Biochemist: The target is a hydrogenase maturation factor from Caballeronia.

Target sequence: MKRTYAYRGFSIVVETDAAIESSRKTTVGSTDGYFAIVQIATLEGEPITSPVRLTAFGERPFATEADTLMAGHSAGQRIIEDVLNADRDGQSDARK

Starting minibinder: NSEDEYEEEGEFEAWFELKNGEILKIRFKYKLKRDKNGNPIEMEILKSEGSKELAEEIREYRQ

In silico complex, binder last:
Amino acid sequence: MKRTYAYRGFSIVVETDAAIESSRKTTVGSTDGYFAIVQIATLEGEPITSPVRLTAFGERPFATEADTLMAGHSAGQRIIEDVLNADRDGQSDARK
Amino acid sequence: NSEDEYEEEGEFEAWFELKNGEILKIRFKYKLKRDKNGNPIEMEILKSEGSKELAEEIREYRQ
Repeated sequence: MKRTYAYRGFSIVVETDAAIESSRKTTVGSTDGYFAIVQIATLEGEPITSPVRLTAFGERPFATEADTLMAGHSAGQRIIEDVLNADRDGQSDARK
Repeated sequence: NSEDEYEEEGEFEAWFELKNGEILKIRFKYKLKRDKNGNPIEMEILKSEGSKELAEEIREYRQ
């Protein structure tokens, strides 16, 4: 599954990738969840970074596609926020 | 009533390759709200560590 989000002048592309490399039906751990692949690009569509591969803690796949999409979207937003905050606002806390 | 929502904290990891071929890791700490059935409702990233090099590449594109 692949979703594209616009955020603060960037595009966040989140793709879910099944946590299997089964070329055929396997019987063990083949579909244990999903990894997220996150690409940050300009609004013009130009990729800014290499794809970023997200896993749950310990290099484990996320349990559900919903968790995977949420993590990918949230991570992408946070990366962009880190860029924008560091650009000018390293002196003021991002606390609420 | 939906007061059975609960929050959990956790970490997830990201891996990326810099322009020079170096592979680095970012760690994200998060707070996640789930409903009583375990569905994710809302995630807040509390902290990101190791993102400085990635952020710098993005800033260079902004010029």

All structures and outcomes here are computed predictions, so real binding may differ.

The first trial is Glu57Tyr in the binder's helix. What happens?

Structural biologist: Glu57 has no stable contact with the target, and predicted affinity is essentially unchanged. Tyrosine finds no partner either. Contacts appear elsewhere, including binder Arg59 against target Ala86 and a salt bridge from binder Arg62 to target Asp87, but the starting design remains our reference, the best so far.

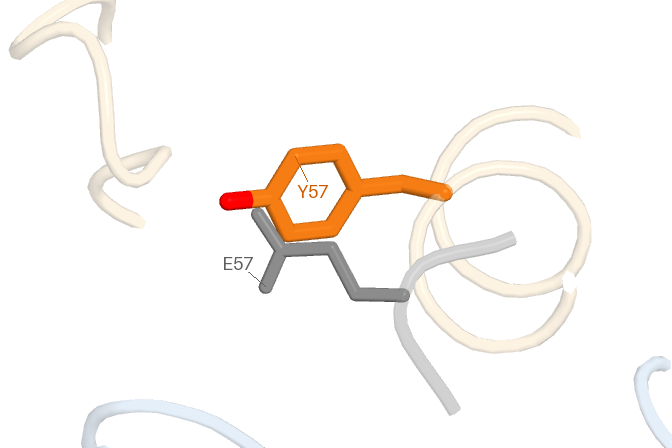
Glu57Tyr, with the old side chain gray and the new orange; target residues, otherwise blue, are too distant to appear. The close-ups each come from a single predicted structure, whose polar contacts are dashed; some don't hold up in repeat predictions, and the text doesn't count them.

Biochemist: What about Asn20Asp, in a binder loop?

Structural biologist: Asn20 makes no lasting target contact. The variant is level with the reference and is set aside. Aspartate is equally unengaged, which probably explains why the added charge matters little.

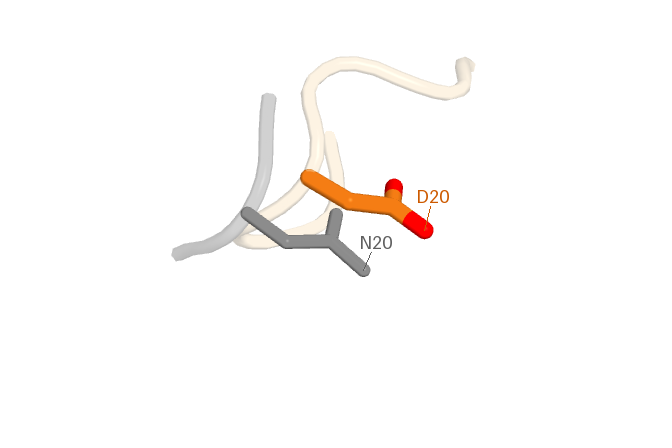
Asn20Asp, with no target residue near enough to draw.

Biochemist: And Arg34Asp, on the second strand?

Structural biologist: Arg34 forms a salt bridge with target Asp67. Predicted affinity falls sharply. The bridge disappears, and binder Pro40 loses target Ala66. Reversing the charge likely replaces attraction with repulsion, so arginine stays.

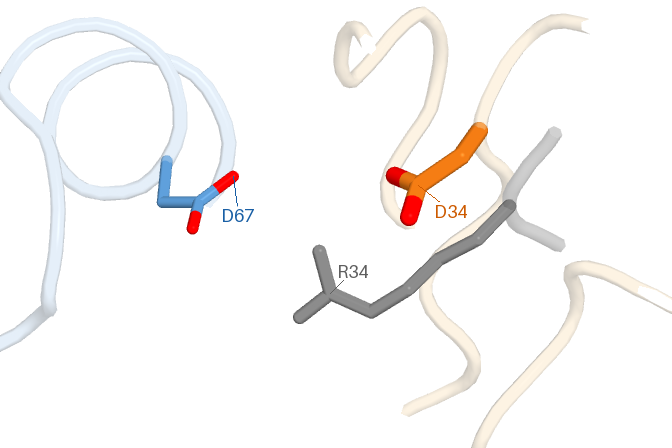
Arg34Asp with target Asp67.

Biochemist: What does Leu54Gly do in the helix?

Structural biologist: The binder's Leu54 rests against target Thr49 and Ile79. Predicted binding holds about steady, and the reference stands. Glycine gives up both contacts, while the binder's Arg59 and Arg62 again reach the target. The leucine may contribute little, or those gains may compensate.

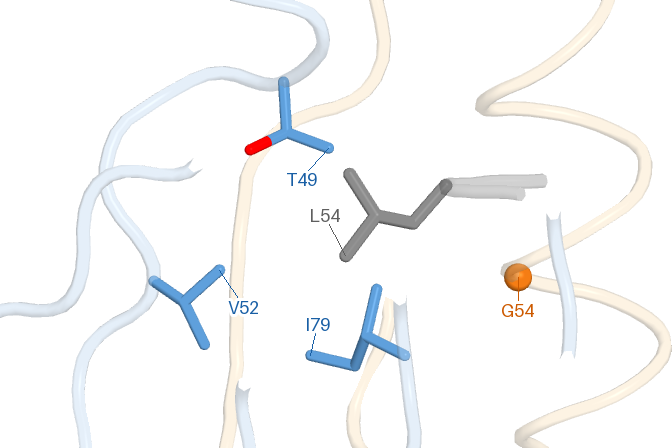
Leu54Gly with target Thr49, Val52 and Ile79.

Biochemist: And Ile58Lys, one turn along?

Structural biologist: Ile58 nestles against target Ile48, Thr49 and Val83. This is a far poorer predicted binder, so isoleucine stays. Lysine holds none of those contacts, and binder Ser51, Leu54 and Ala55 lose contacts with the target's helix. A charge on this largely nonpolar patch probably unsettles the binder's helix.

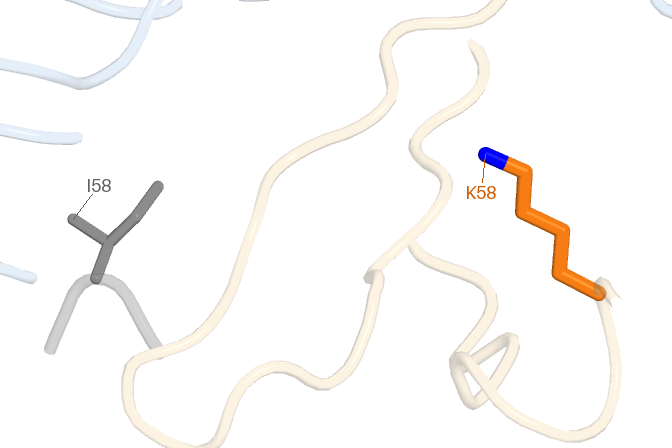
Ile58Lys, with the old binder overlaid on the new pose and no target residue within drawing range.

Biochemist: How does Glu13Lys/Leu54Phe fare?

Structural biologist: Glu13, on the binder's first strand, pairs backbone to backbone with target Thr55, while binder Leu54 touches target Thr49 and Ile79. Predicted affinity falls, and both swaps are dropped. Lysine keeps the pairing, and phenylalanine keeps both partners and adds target Val52. The contacts don't explain the decline, and neither swap can be singled out.

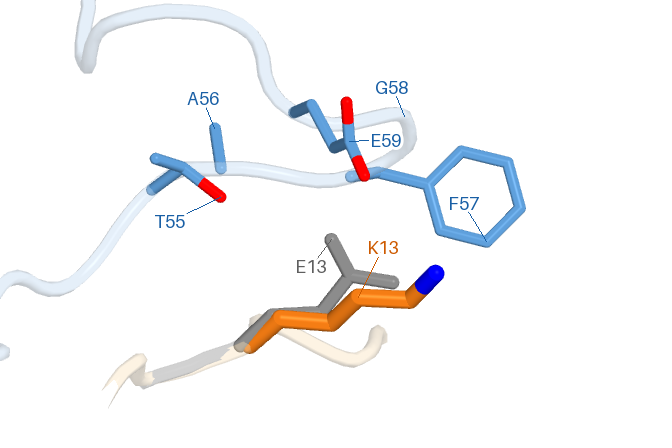
Glu13Lys with target Thr55 through Glu59.

Biochemist: What comes of Glu17Arg/Phe28Glu/Ile41Leu, one swap on each strand?

Structural biologist: Glu17 has a backbone hydrogen bond to target Ser50, Phe28 lies against target Ala75, Arg78 and Ile79, and Ile41 grazes target Met70. Predicted affinity falls steeply, so the reference stays. No reliable bound arrangement emerges, leaving the new contacts unknown. Putting a carboxylate where an aromatic ring covers the target's helix is a plausible cause, though that swap isn't isolated.

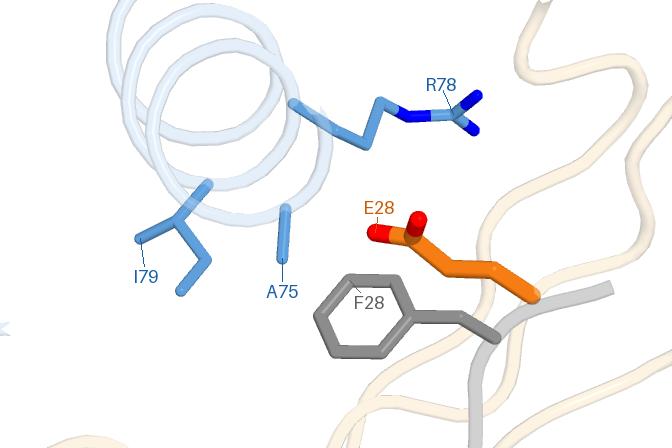
Phe28Glu, overlaid on the earlier design's pose, with target Ala75, Arg78 and Ile79.

Biochemist: And Phe12Asn/Glu13Ile, on the first strand?

Structural biologist: Phe12 touches target Leu54, Ala56, Phe62, Ala71 and Ala75, and Glu13 pairs with target Thr55. The prediction hardly moves, and neither swap is kept. Asparagine still meets target Leu54 and Phe62, and isoleucine preserves the pairing, adding another hydrogen bond to Thr55. Backbone bonding may sustain this strand even without the ring.

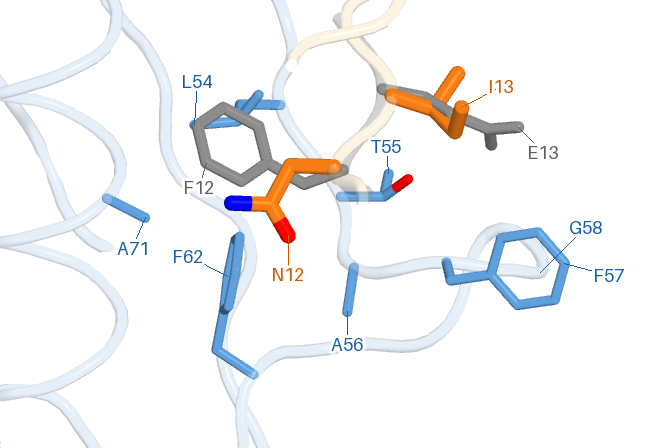
Phe12Asn/Glu13Ile with target residues including Leu54, Thr55, Phe62 and Ala71.

Biochemist: What about Glu17Asp/Glu57Tyr/Tyr61Phe?

Structural biologist: Glu17 bonds to target Ser50, Glu57 has no regular partner, and Tyr61, in the helix, leans on target Ile48. This is a better predicted binder and becomes the reference. Yet Asp17 and Tyr57 make no stable contacts, and Phe61 only brushes Ile48. Binder Arg59 and Arg62 gain target Ala86 and Asp87, but they also do so with Glu57Tyr alone, without benefit. The contacts leave the gain unexplained.

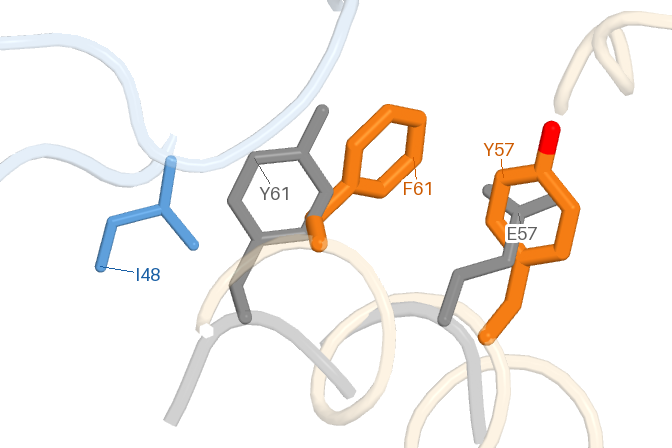
Tyr61Phe and Glu57Tyr with target Ile48, the old binder overlaid on the new pose.

Biochemist: How does Pro40Ala/Glu42Asp compare with that reference?

Structural biologist: Pro40, in a loop, touches target Ala66 and Met70, and Glu42, on the third strand, skims that methionine. Predicted affinity falls, so neither swap carries forward. Alanine keeps only Met70, and aspartate's contact remains marginal. Proline's ring may supply useful packing and rigidity, although the other swap could contribute.

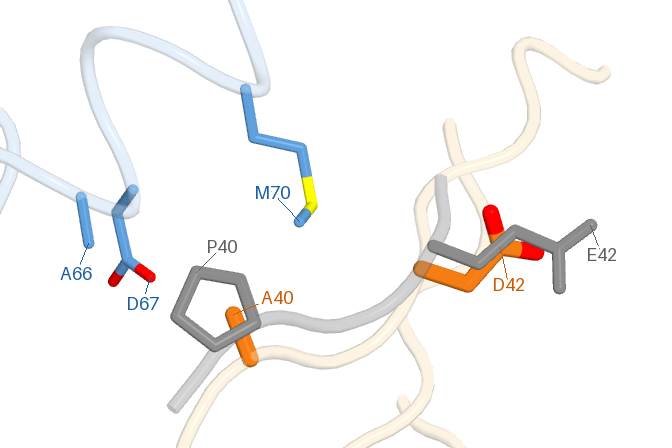
Pro40Ala/Glu42Asp with target Ala66, Asp67 and Met70.

Biochemist: And Lys52Ile/Ala55His, in the helix?

Structural biologist: Lys52 just reaches target Asp82, while Ala55 sits against target Asp82 and Val83. Predicted affinity is about the same, leaving the reference in place. Isoleucine has no lasting contact, and histidine shifts to target Ala86. Contacts elsewhere are both gained and lost, perhaps cancelling out.

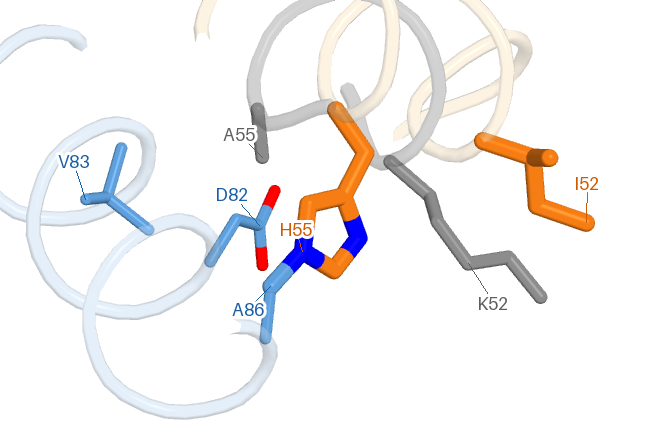
Lys52Ile/Ala55His with target Asp82, Val83 and Ala86.

Biochemist: What does Phe16Val do on the first strand?

Structural biologist: In the reference, Phe16 contacts target Thr49, Ser50 and Val52. Predicted affinity rises, making this the new reference. Valine touches only Val52, while binder Asp17 gains a backbone hydrogen bond to target Ser50. A compact, branched side chain suits a strand and may let the neighbouring backbone settle closer.

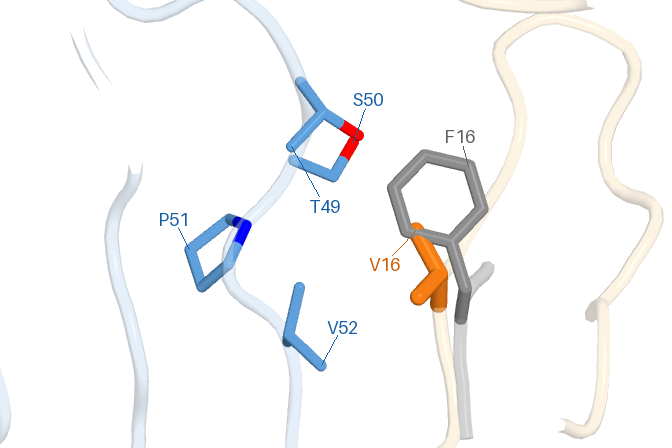
Phe16Val with target Thr49, Ser50, Pro51 and Val52.

Biochemist: And Glu13Asp/Trp15Phe, on the same strand?

Structural biologist: Glu13 pairs with target Thr55, touches target Phe57 and hydrogen bonds to the target backbone at Gly58 and Glu59. Trp15 pairs with target Arg53 and rests on that Glu59. The result is a comparable predicted binder, which isn't adopted. Aspartate retains only the pairing, while phenylalanine keeps tryptophan's contacts and adds target Thr55. Again, the backbone seems to matter more than these side chains.

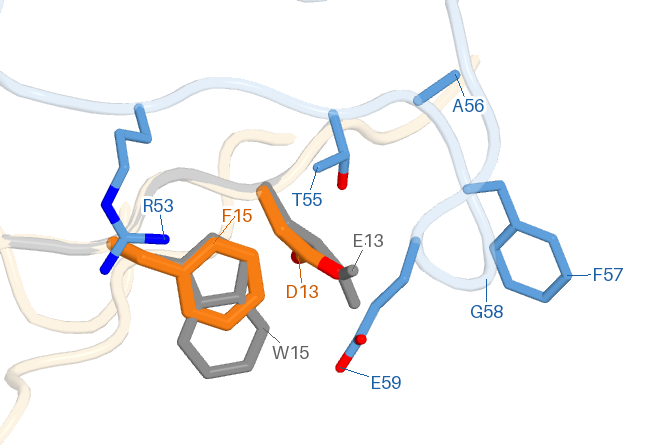
Glu13Asp/Trp15Phe with target Arg53 and Thr55 through Glu59.

Biochemist: How about Val16Gly/Ile41Phe?

Structural biologist: Val16 sits against target Val52, and Ile41 lightly touches target Met70. Predicted affinity falls a long way, and the pair is discarded. Glycine scarcely reaches Val52, phenylalanine stays peripheral, and binder Glu11 and Glu13 lose their packing against target Phe57. Glycine may be too small and flexible to support the strand, though Ile41Phe could share the blame.

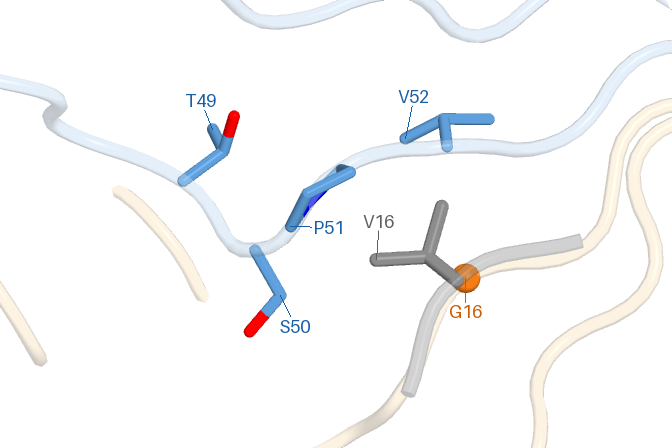
Val16Gly with target Thr49 through Val52.

Biochemist: What happens with Leu32Ile/Ala55Leu?

Structural biologist: Leu32, on the second strand, grazes target Met70, and Ala55 meets target Asp82 and Val83. The variant is a better predicted binder and takes over as the reference. Isoleucine sits more fully against Met70, and leucine keeps alanine's partners. Binder Glu13 and Trp15 gain hydrogen bonds to target Thr55, as does binder Tyr57 to target Ser50, though some other contacts go. Fuller nonpolar packing may help, but neither swap can take sole credit.

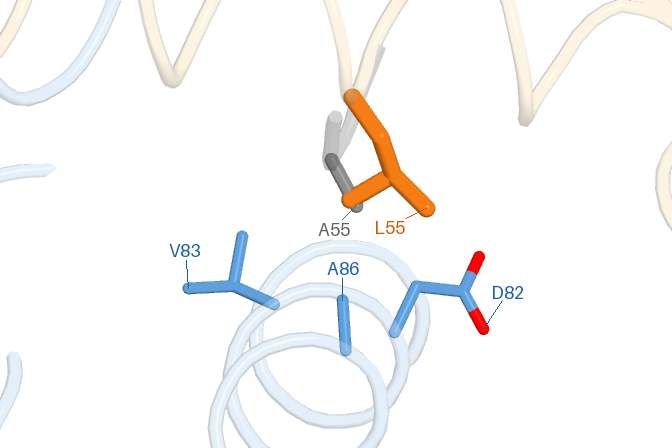
Ala55Leu with target Asp82, Val83 and Ala86.

Biochemist: And Glu13Tyr/Ile58Lys/Phe61Met?

Structural biologist: Glu13 engages target Thr55 and Phe57 through Glu59, Ile58 touches target Thr49 and Val83, and Phe61 now covers target Pro47, Ile48 and Thr49. This is a much poorer predicted binder, so the reference holds. Tyrosine keeps the backbone pairing and Phe57 but loses the other hydrogen bonds, and neither lysine nor methionine holds onto the target. Ile58Lys is the likeliest cause, given its large effect alone.

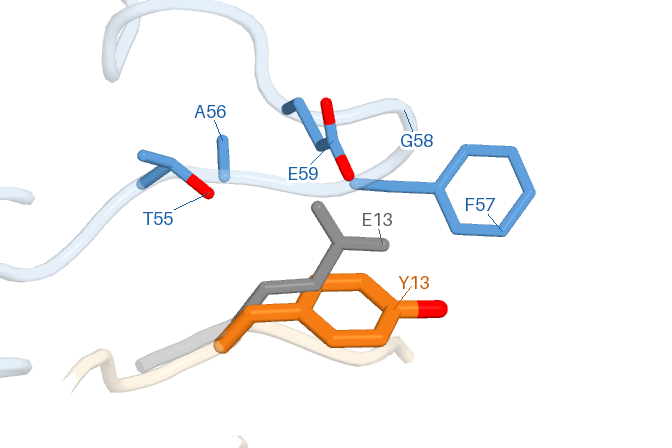
Glu13Tyr with target Thr55 through Glu59.

Biochemist: Which design is best overall?

Structural biologist: The one carrying Phe16Val/Glu17Asp/Leu32Ile/Ala55Leu/Glu57Tyr/Tyr61Phe. It is a far better predicted binder than the start, with a confidently modelled interface.

Its sequence: NSEDEYEEEGEFEAWVDLKNGEILKIRFKYKIKRDKNGNPIEMEILKSEGSKELLEYIREFRQ

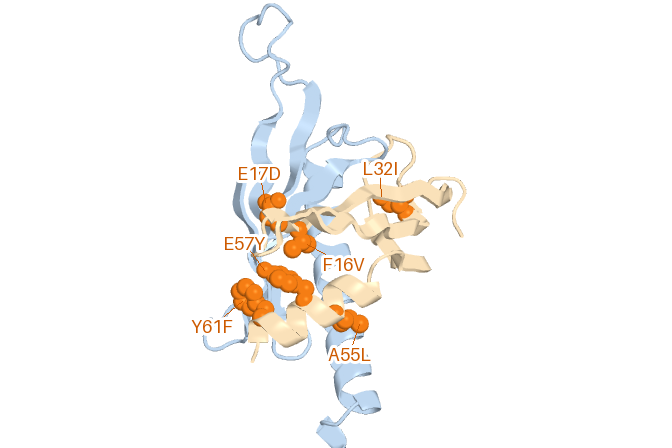
The final complex, with the target pale blue, the binder pale orange and side chains that differ from the start as orange spheres.

Biochemist: So what does this target want from a binder?

Structural biologist: The predictions favor a strand whose positions 13 and 15 pair with the backbone of target Thr55 and Arg53. Side chains there and at binder position 12 have some latitude, while position 16 does better with compact valine than with phenylalanine against target Val52.

Along the target's helix, they favor a positive charge at binder position 34, opposite target Asp67. Nonpolar packing from binder Phe28, Ile32, Pro40 and Leu55 also looks useful, although that evidence comes from combined swaps. In the binder's helix, hydrophobic Ile58 spans target Thr49 and Val83, with Phe61 covering the target loop around Ile48.

The clearest things to avoid in the binder are aspartate at 34 and lysine at 58. Glutamate at 28, glycine at 16 and alanine at 40 are also suspect, as is Glu13Lys/Leu54Phe, where an extra contact accompanies poorer predicted binding.